Tuning an antibody against a cyanobacterial anti-sigma factor antagonist

Our target is an anti-sigma factor antagonist from Cyanophyceae, with this sequence: MSVVVSTFQPMVIQPPETLDVSTAPVFQADLMAAIAASSADIWVDMAEVTSLDSAGLMALVTGLTRAQSLNREFYLCNVSSSARIVFELTQLDRIFAFKEESLPAKPLAA

The site is a mostly helical surface, approached by an antibody Fv that starts as: VH: QVQLQQSRAELARPGASVKMSCKASGYTFKDDESQWVKQRPGQALEWIGYIIIETGEIKNNQKFKDKATLTADKSSSTAYMQLSSLTSDDSAVYYCARDYKPLEYWGQGTTLTVSS VL: DIVLTQSPAILSVTPGDSVSLSCRASQSVIVPLHWYQQRSHESPRLLITYILLRASGIPSRFSGNGSGTDFTLNINSVETEDFGMYFCQQTFGSPRTFGGGTKLEIK

Co-folded model of the target and the binder:
Amino acid sequence: MSVVVSTFQPMVIQPPETLDVSTAPVFQADLMAAIAASSADIWVDMAEVTSLDSAGLMALVTGLTRAQSLNREFYLCNVSSSARIVFELTQLDRIFAFKEESLPAKPLAA
Amino acid sequence: QVQLQQSRAELARPGASVKMSCKASGYTFKDDESQWVKQRPGQALEWIGYIIIETGEIKNNQKFKDKATLTADKSSSTAYMQLSSLTSDDSAVYYCARDYKPLEYWGQGTTLTVSS
Amino acid sequence: DIVLTQSPAILSVTPGDSVSLSCRASQSVIVPLHWYQQRSHESPRLLITYILLRASGIPSRFSGNGSGTDFTLNINSVETEDFGMYFCQQTFGSPRTFGGGTKLEIK
């Protein structure tokens, strides 16, 4: 048995500007495919997202559910203040982990 | 692990008041909502309201605004609910629960019996 | 108030059967819809949160789905420990409300 020492490389995916009923099914399919293609933790870069409805929220929850089943972390980053309000109104801010806007760096120990 | 210990069963007469407690032990978050829920025998659960122990912030179901008074003791991590002007309709099991995340932690319930 | 209507009121099954429990909301709940189990003489126990997320320690035979106003709790291959009451709850609107419950009982 060899021990592999490797550089951590997160999986990053970026939703479209409008993450709603019209775009969420495609984004969800892309997210699921990306999760299946990698073993890395998942980072969803919300920088482009300016519009978010219940279909978009469900796509994100579906990704979170999948990540949890695989024992992988699921982060939202670059969440605008307007999008943050939507998470707060739906209480989904209680279940997602939000990260600061910079590209993911190698995690500190812990 | 969070544990919620509720006060003992109460027997009361119509028109009286009772005060029941819910003490948390283990970890807590500052913004935890200490929820209260009513369940009459064979009936559904009814949300009464919450108090945030750290701040004293309260949100009530309007149905219970004049029936239930929520208070807290920050130093003991204990939430209280006083039920006033008791009637037989107040006979129920009352649960406390914590809701910073969905209601994942529940107390064992306090049974209130109101009889003449 | 957002009314949650659960059906059926009573569901009689044999261990090993798979079942679906319905929760219908009087208006859209968006995402914060949760499911609880309550065994006889016990406190409620969170099963599913935000429609589809299993709570810690909940077996994979429990799953949830739905959207808008129609939500389902699925129990694949019912075990003897699963008999009891099941409630849905919405936390989107104020006041927070529960459904009337479905009793899962042994045939």

On the target, L57, M58, V61, L64, L89, L92 and I95 make the site largely hydrophobic, while S54, T62, T65, Q68, T90, Q91 and R94 supply polar groups. Antibody residues always carry the label heavy or light, and are numbered sequentially along each chain. All structures and outcomes here are computed rather than measured, with binding judged by how a structure prediction model rates each variant's interface.

At the outset, light V31 and light residues 50 to 53 cover much of the hydrophobic surface, and heavy E33 and heavy D99 form salt bridges with R94.

We begin with light V31->I and light L52->I. The valine rests on L57, M58 and L92, and the leucine on M58, V61 and T65. Predicted affinity is much higher, and this becomes the working design. Light I31 keeps the valine's partners and adds S54, which light I30 gives up, while light I52 trades T65 for T62. Isoleucines may fit more closely around M58, though we cannot divide the credit between them.

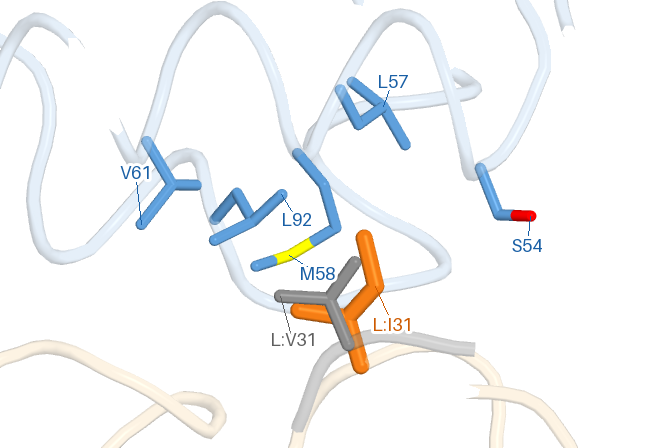
Light V31->I beside S54, L57, M58 and L92, with the old side chain gray, the new one orange and target residues blue. Only one of the repeated predictions is pictured each time, with dashes for its possible hydrogen bonds; the text counts only contacts that most of the models share.

Next come light L53->Y and light T91->N. The leucine lies against T65, and the threonine hydrogen bonds to Q91. This variant is predicted to bind far worse. The tyrosine adds L64, I95 and a hydrogen bond to Q68, and the asparagine still bonds to Q91, but light P32 leaves T90. With so much gained, the contacts do not readily explain the drop.

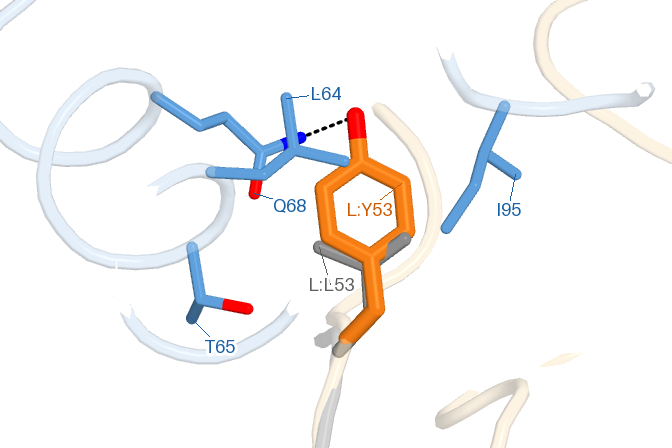
Light L53->Y with L64, T65, Q68 and I95.

Step three pairs heavy E33->M, at a salt bridge to R94, with light I31->L, where isoleucine touches S54, L57, M58 and L92. Predicted affinity falls sharply. Methionine lies against R94 without a charge to offer, and leucine keeps only L57 and M58. Either loss could matter, and new hydrogen bonds to T90 and Q91 elsewhere apparently do not compensate.

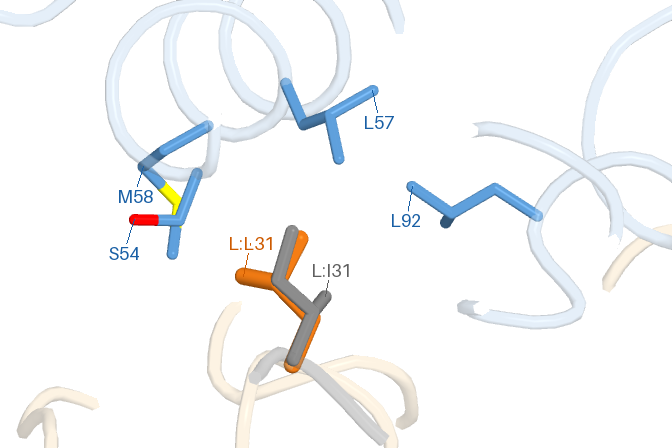
Light I31->L with S54, L57, M58 and L92.

Now take light I51->V and light F92->I. The isoleucine sits on M58, and the phenylalanine just grazes L89. The pair is predicted to bind worse. Light V51 still meets M58, and light I92 rests on T90. Both side chains are smaller and may bury less surface, but the contacts show no clear cause.

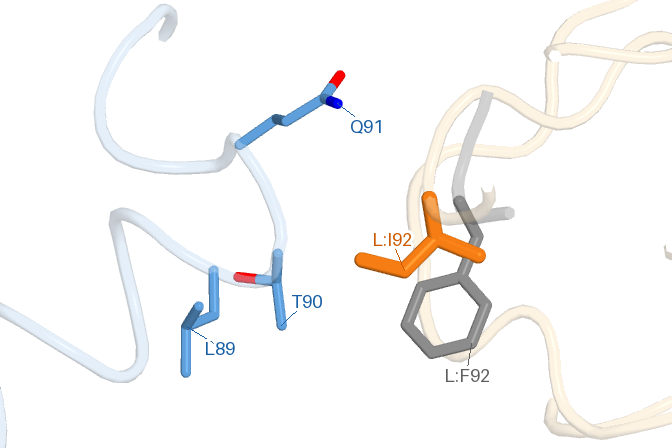
Light F92->I near L89, T90 and Q91.

Step five makes light I31->H and light P32->T. The isoleucine spans S54, L57, M58 and L92, and the proline touches T90. Predicted affinity is far lower. The model cannot place the antibody reliably, so there are no new contacts to read. A polar ring may suit this hydrophobic patch poorly, and losing proline may loosen the loop.

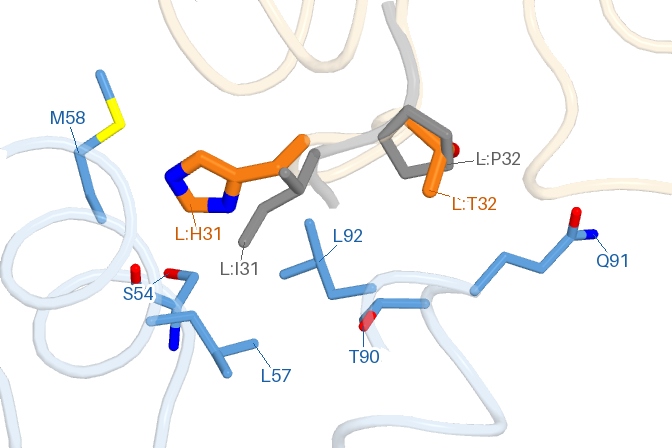
Light I31->H and light P32->T with L57, M58, T90 and L92.

We turn to light Y50->R and light I52->L. The tyrosine lies across Q91, L92 and I95 and hydrogen bonds to the backbone of Q91, while the isoleucine covers M58, V61 and T62. The result is predicted to bind much worse, and its position on the target is uncertain. One plausible cost is bringing arginine's charge onto hydrophobic residues close to the positive R94.

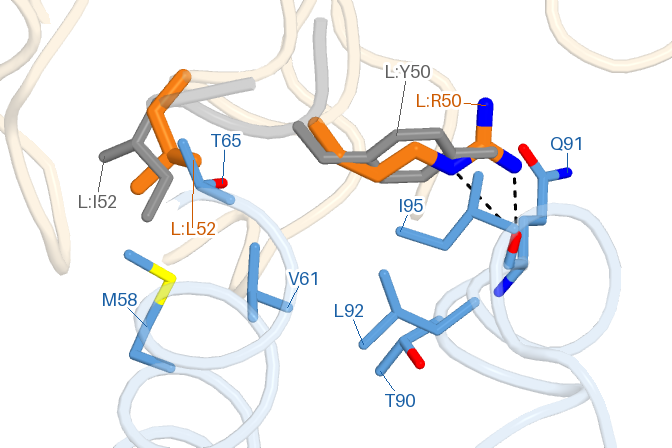
Light Y50->R and light I52->L with M58, V61, Q91, L92 and I95.

In step seven, light I52->Y changes that same contact with M58, V61 and T62, and light R96->P replaces a positive charge near R94. Predicted affinity drops steeply, and no dependable complex emerges. Tyrosine may be too bulky here, or proline may distort its loop, outweighing any relief of charge repulsion.

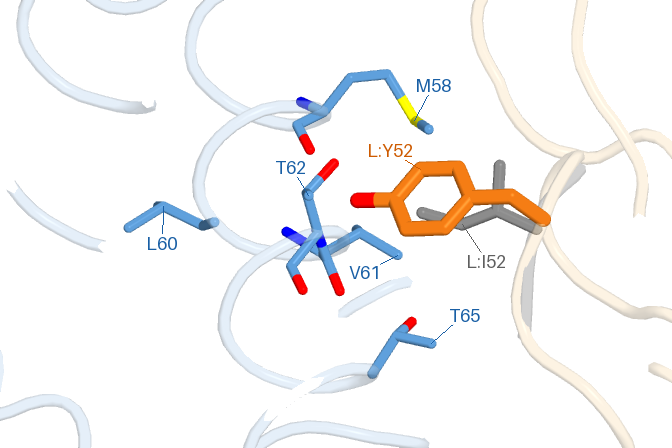
Light I52->Y, laid onto the earlier design's pose, with M58, V61, T62 and T65.

Step eight combines heavy K101->G with light I31->L. The lysine only brushes R94 and I95, whereas the isoleucine sits against S54, L57, M58 and L92. This design is predicted to bind far worse. Glycine stays in marginal contact, and leucine again loses S54 and L92. That suggests the branching of the side chain matters at light 31, although glycine could also make the heavy loop too flexible.

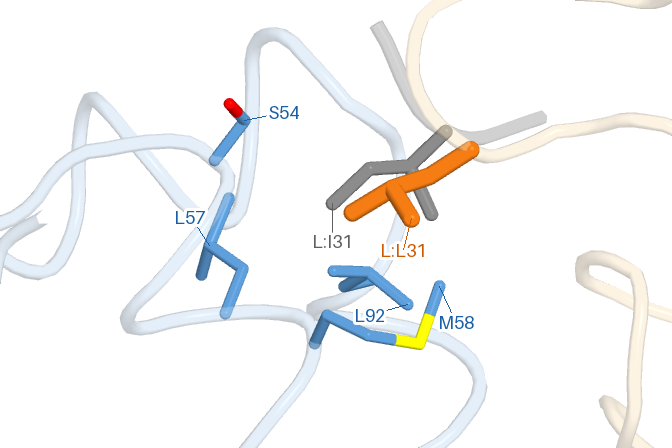
Light I31->L among S54, L57, M58 and L92.

Consider heavy T55->S and heavy P102->A, at two positions with no consistent target contact. Predicted affinity is higher, and both replacements join the working design. Neither new residue holds a contact either, so any explanation is indirect. Perhaps removing proline lets the third heavy loop settle differently.

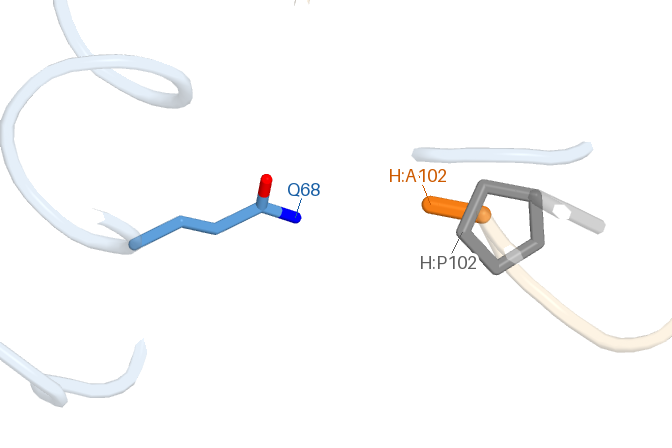
Heavy P102->A with the target's Q68.

Further along that loop come heavy L103->E and heavy E104->S, where neither old residue steadily touches the target. The variant is predicted to bind better, and we carry both forward. The new residues also lack lasting contacts, so the interface does not explain the gain. A change in loop shape or in the pairing of the chains is possible.

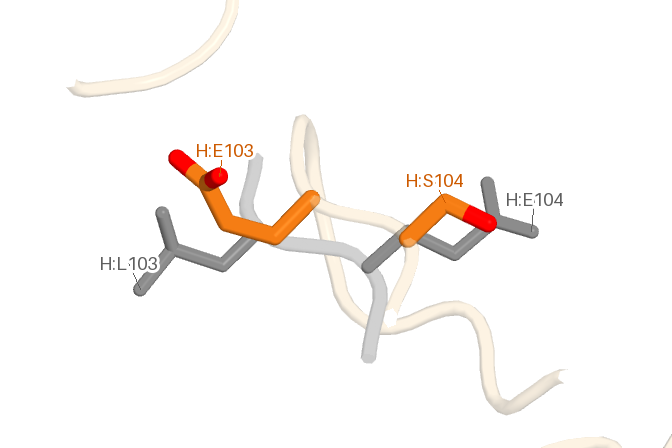
Heavy L103->E and heavy E104->S, with no target residue near enough to draw.

Step eleven brings heavy Y100->H and light I52->L. The tyrosine has no regular partner on the target, and the isoleucine meets M58, V61 and T62. Predicted affinity is lower. Histidine finds no steady partner, while leucine shifts from T62 back to T65, as in the starting design. This fits a preference for isoleucine at light 52, though the heavy replacement may contribute.

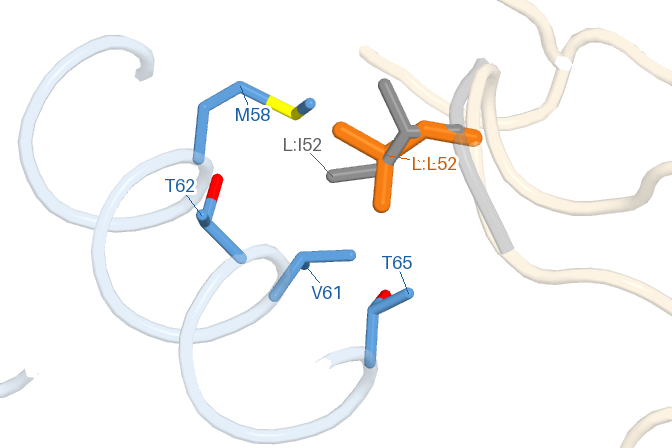
Light I52->L with M58, V61, T62 and T65.

Then we have light Y50->F and light F92->K. The tyrosine contacts Q91, L92 and I95 and bonds to the backbone of Q91, and the phenylalanine skims L89. Predicted affinity is about unchanged, so the working design stays. Light F50 keeps the packing without the hydrogen bond, and light K92 just reaches Q91. The ring at light 50 probably matters more than its hydroxyl, unless the two replacements offset each other.

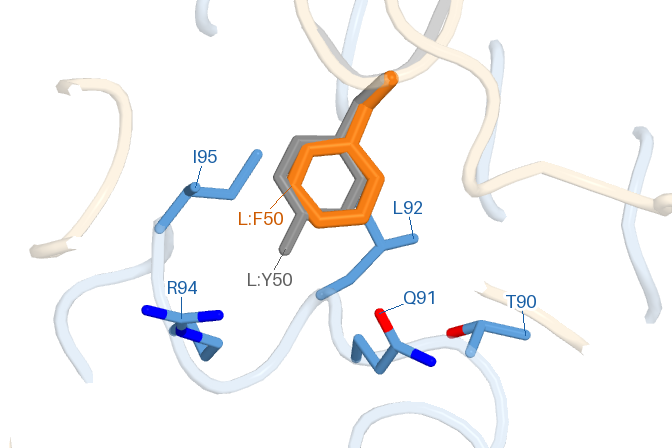
Light Y50->F with Q91, L92, R94 and I95.

Step thirteen makes light I31->L and light I51->A. Both isoleucines touch M58, and light I31 also meets S54, L57 and L92. The design is predicted to bind much worse. Leucine once more gives up S54 and L92, and alanine has no stable contact. Thinner packing around M58 is a likely reason.

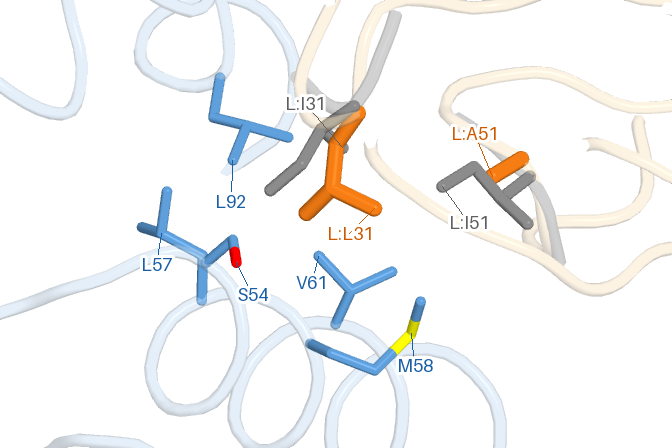
Light I31->L and light I51->A with S54, L57, M58 and L92.

Next are light Y50->V and light I51->Y, where the tyrosine covers Q91, L92 and I95 and the isoleucine rests on M58. Predicted affinity comes out far lower. Valine retains only L92, and the new tyrosine reaches nothing beyond M58. A ring at light 51 seems no substitute for one at light 50, even with heavy D99 regaining a salt bridge to R94.

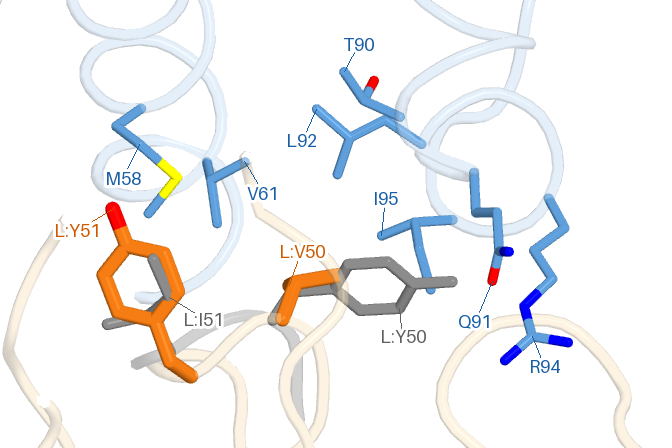
Light Y50->V and light I51->Y with M58, Q91, L92 and I95.

In step fifteen we try light I30->Y and light I52->V. The former isoleucine lightly brushes S54 and T90, and the latter lies on M58, V61 and T62. This pair is predicted to bind far worse. Tyrosine only grazes S54, and valine keeps M58 alone. Being one carbon shorter may leave valine unable to span the helix surface, though the tyrosine could carry its own cost.

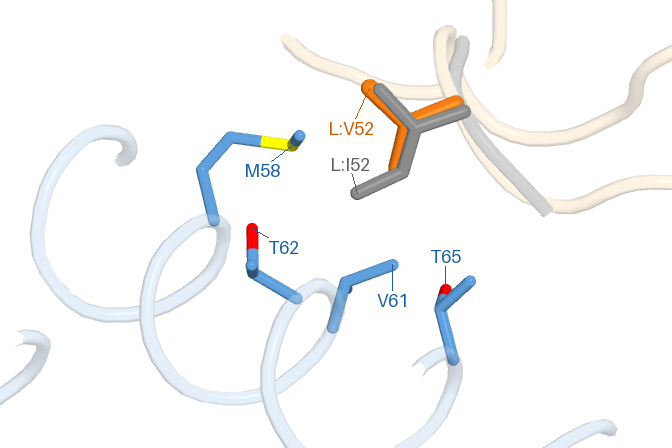
Light I52->V with M58, V61, T62 and T65.

Step sixteen joins light L53->Y, at the contact with T65, to light R96->W, at the positive charge beside R94. Predicted affinity is much lower. Tyrosine reaches L64, T65 and Q68, tryptophan scarcely meets Q91, and light P32 loses a contact it has by now made with Q91. The larger rings may nudge the light chain out of position.

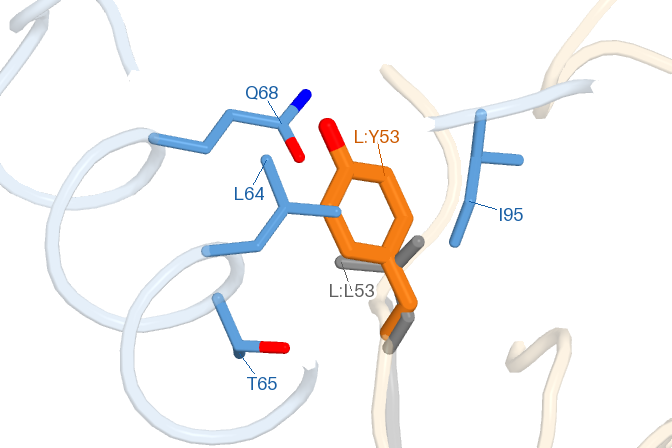
Light L53->Y beside L64, T65, Q68 and I95.

Now look at light I52->A and light L53->R, neighbors that cover M58, V61 and T62, and T65, respectively. Together they are predicted to bind far worse. Alanine hardly reaches M58, while arginine lies on V61 and hydrogen bonds to Q68. The packing lost at light 52 probably accounts for part of the fall.

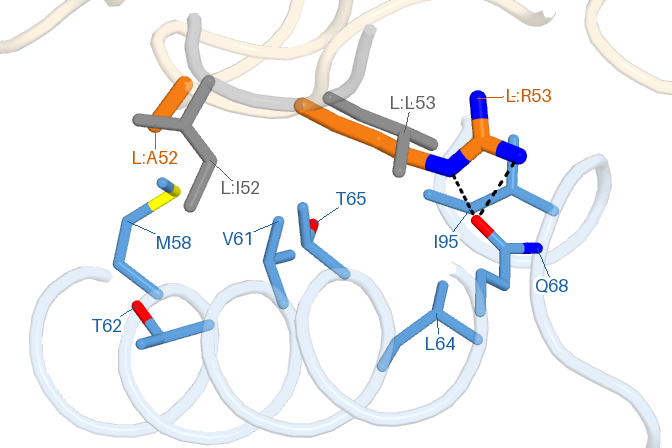
Light I52->A and light L53->R with M58, V61, T62, T65 and Q68.

Step eighteen puts light L53->R with light T91->H, replacing the leucine on T65 and the threonine bonded to Q91. Predicted affinity is lower. Arginine stretches over V61, L64, T65 and I95 and bonds to T65 and Q68, but histidine keeps only the backbone bond to Q91. Light I31 also loses S54, and light P32 loses Q91. Gains at one edge of the site may come at the expense of fit elsewhere.

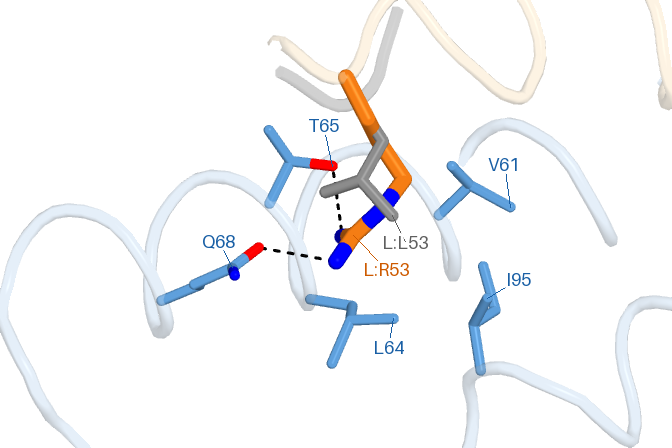
Light L53->R with V61, L64, T65, Q68 and I95.

The best design is therefore the one from step ten, predicted to bind far better than the start, with a confidently modelled interface. It carries light V31->I, light L52->I, heavy T55->S, heavy P102->A, heavy L103->E and heavy E104->S.

Its sequence is: VH: QVQLQQSRAELARPGASVKMSCKASGYTFKDDESQWVKQRPGQALEWIGYIIIESGEIKNNQKFKDKATLTADKSSSTAYMQLSSLTSDDSAVYYCARDYKAESYWGQGTTLTVSS VL: DIVLTQSPAILSVTPGDSVSLSCRASQSVIIPLHWYQQRSHESPRLLITYIILRASGIPSRFSGNGSGTDFTLNINSVETEDFGMYFCQQTFGSPRTFGGGTKLEIK

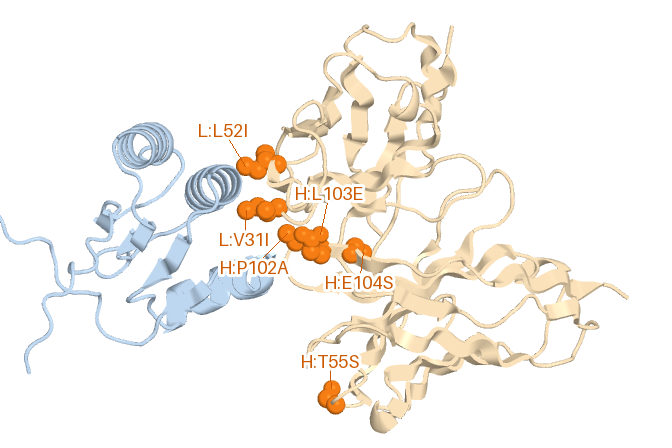
The whole final complex, with the target pale blue, the antibody pale orange and side chains that differ from the start as orange spheres.

So what does this target want? Every step changes two residues, so preferences at single positions are inferences. The predictions favor closely fitted hydrophobic side chains around M58: isoleucine at light 31 to reach S54, L57 and L92, at light 51 to rest on M58, and at light 52 to span V61 and T62. They favor an aromatic ring at light 50, tyrosine or phenylalanine, over Q91, L92 and I95. Around that core, they favor keeping light P32 on T90 and Q91, light L53 on T65, light T91 hydrogen bonded to Q91, and the acidic heavy E33 against R94. Heavy loop positions outside direct contact can also raise predicted affinity.

The predictions disfavor designs with leucine or histidine at light 31, smaller side chains at light 51, departures from isoleucine at light 52, loss of the ring at light 50, or tyrosine or arginine at light 53, even when these add hydrogen bonds. On this surface, they favor preserving the fit of the hydrophobic core over collecting contacts at its rim.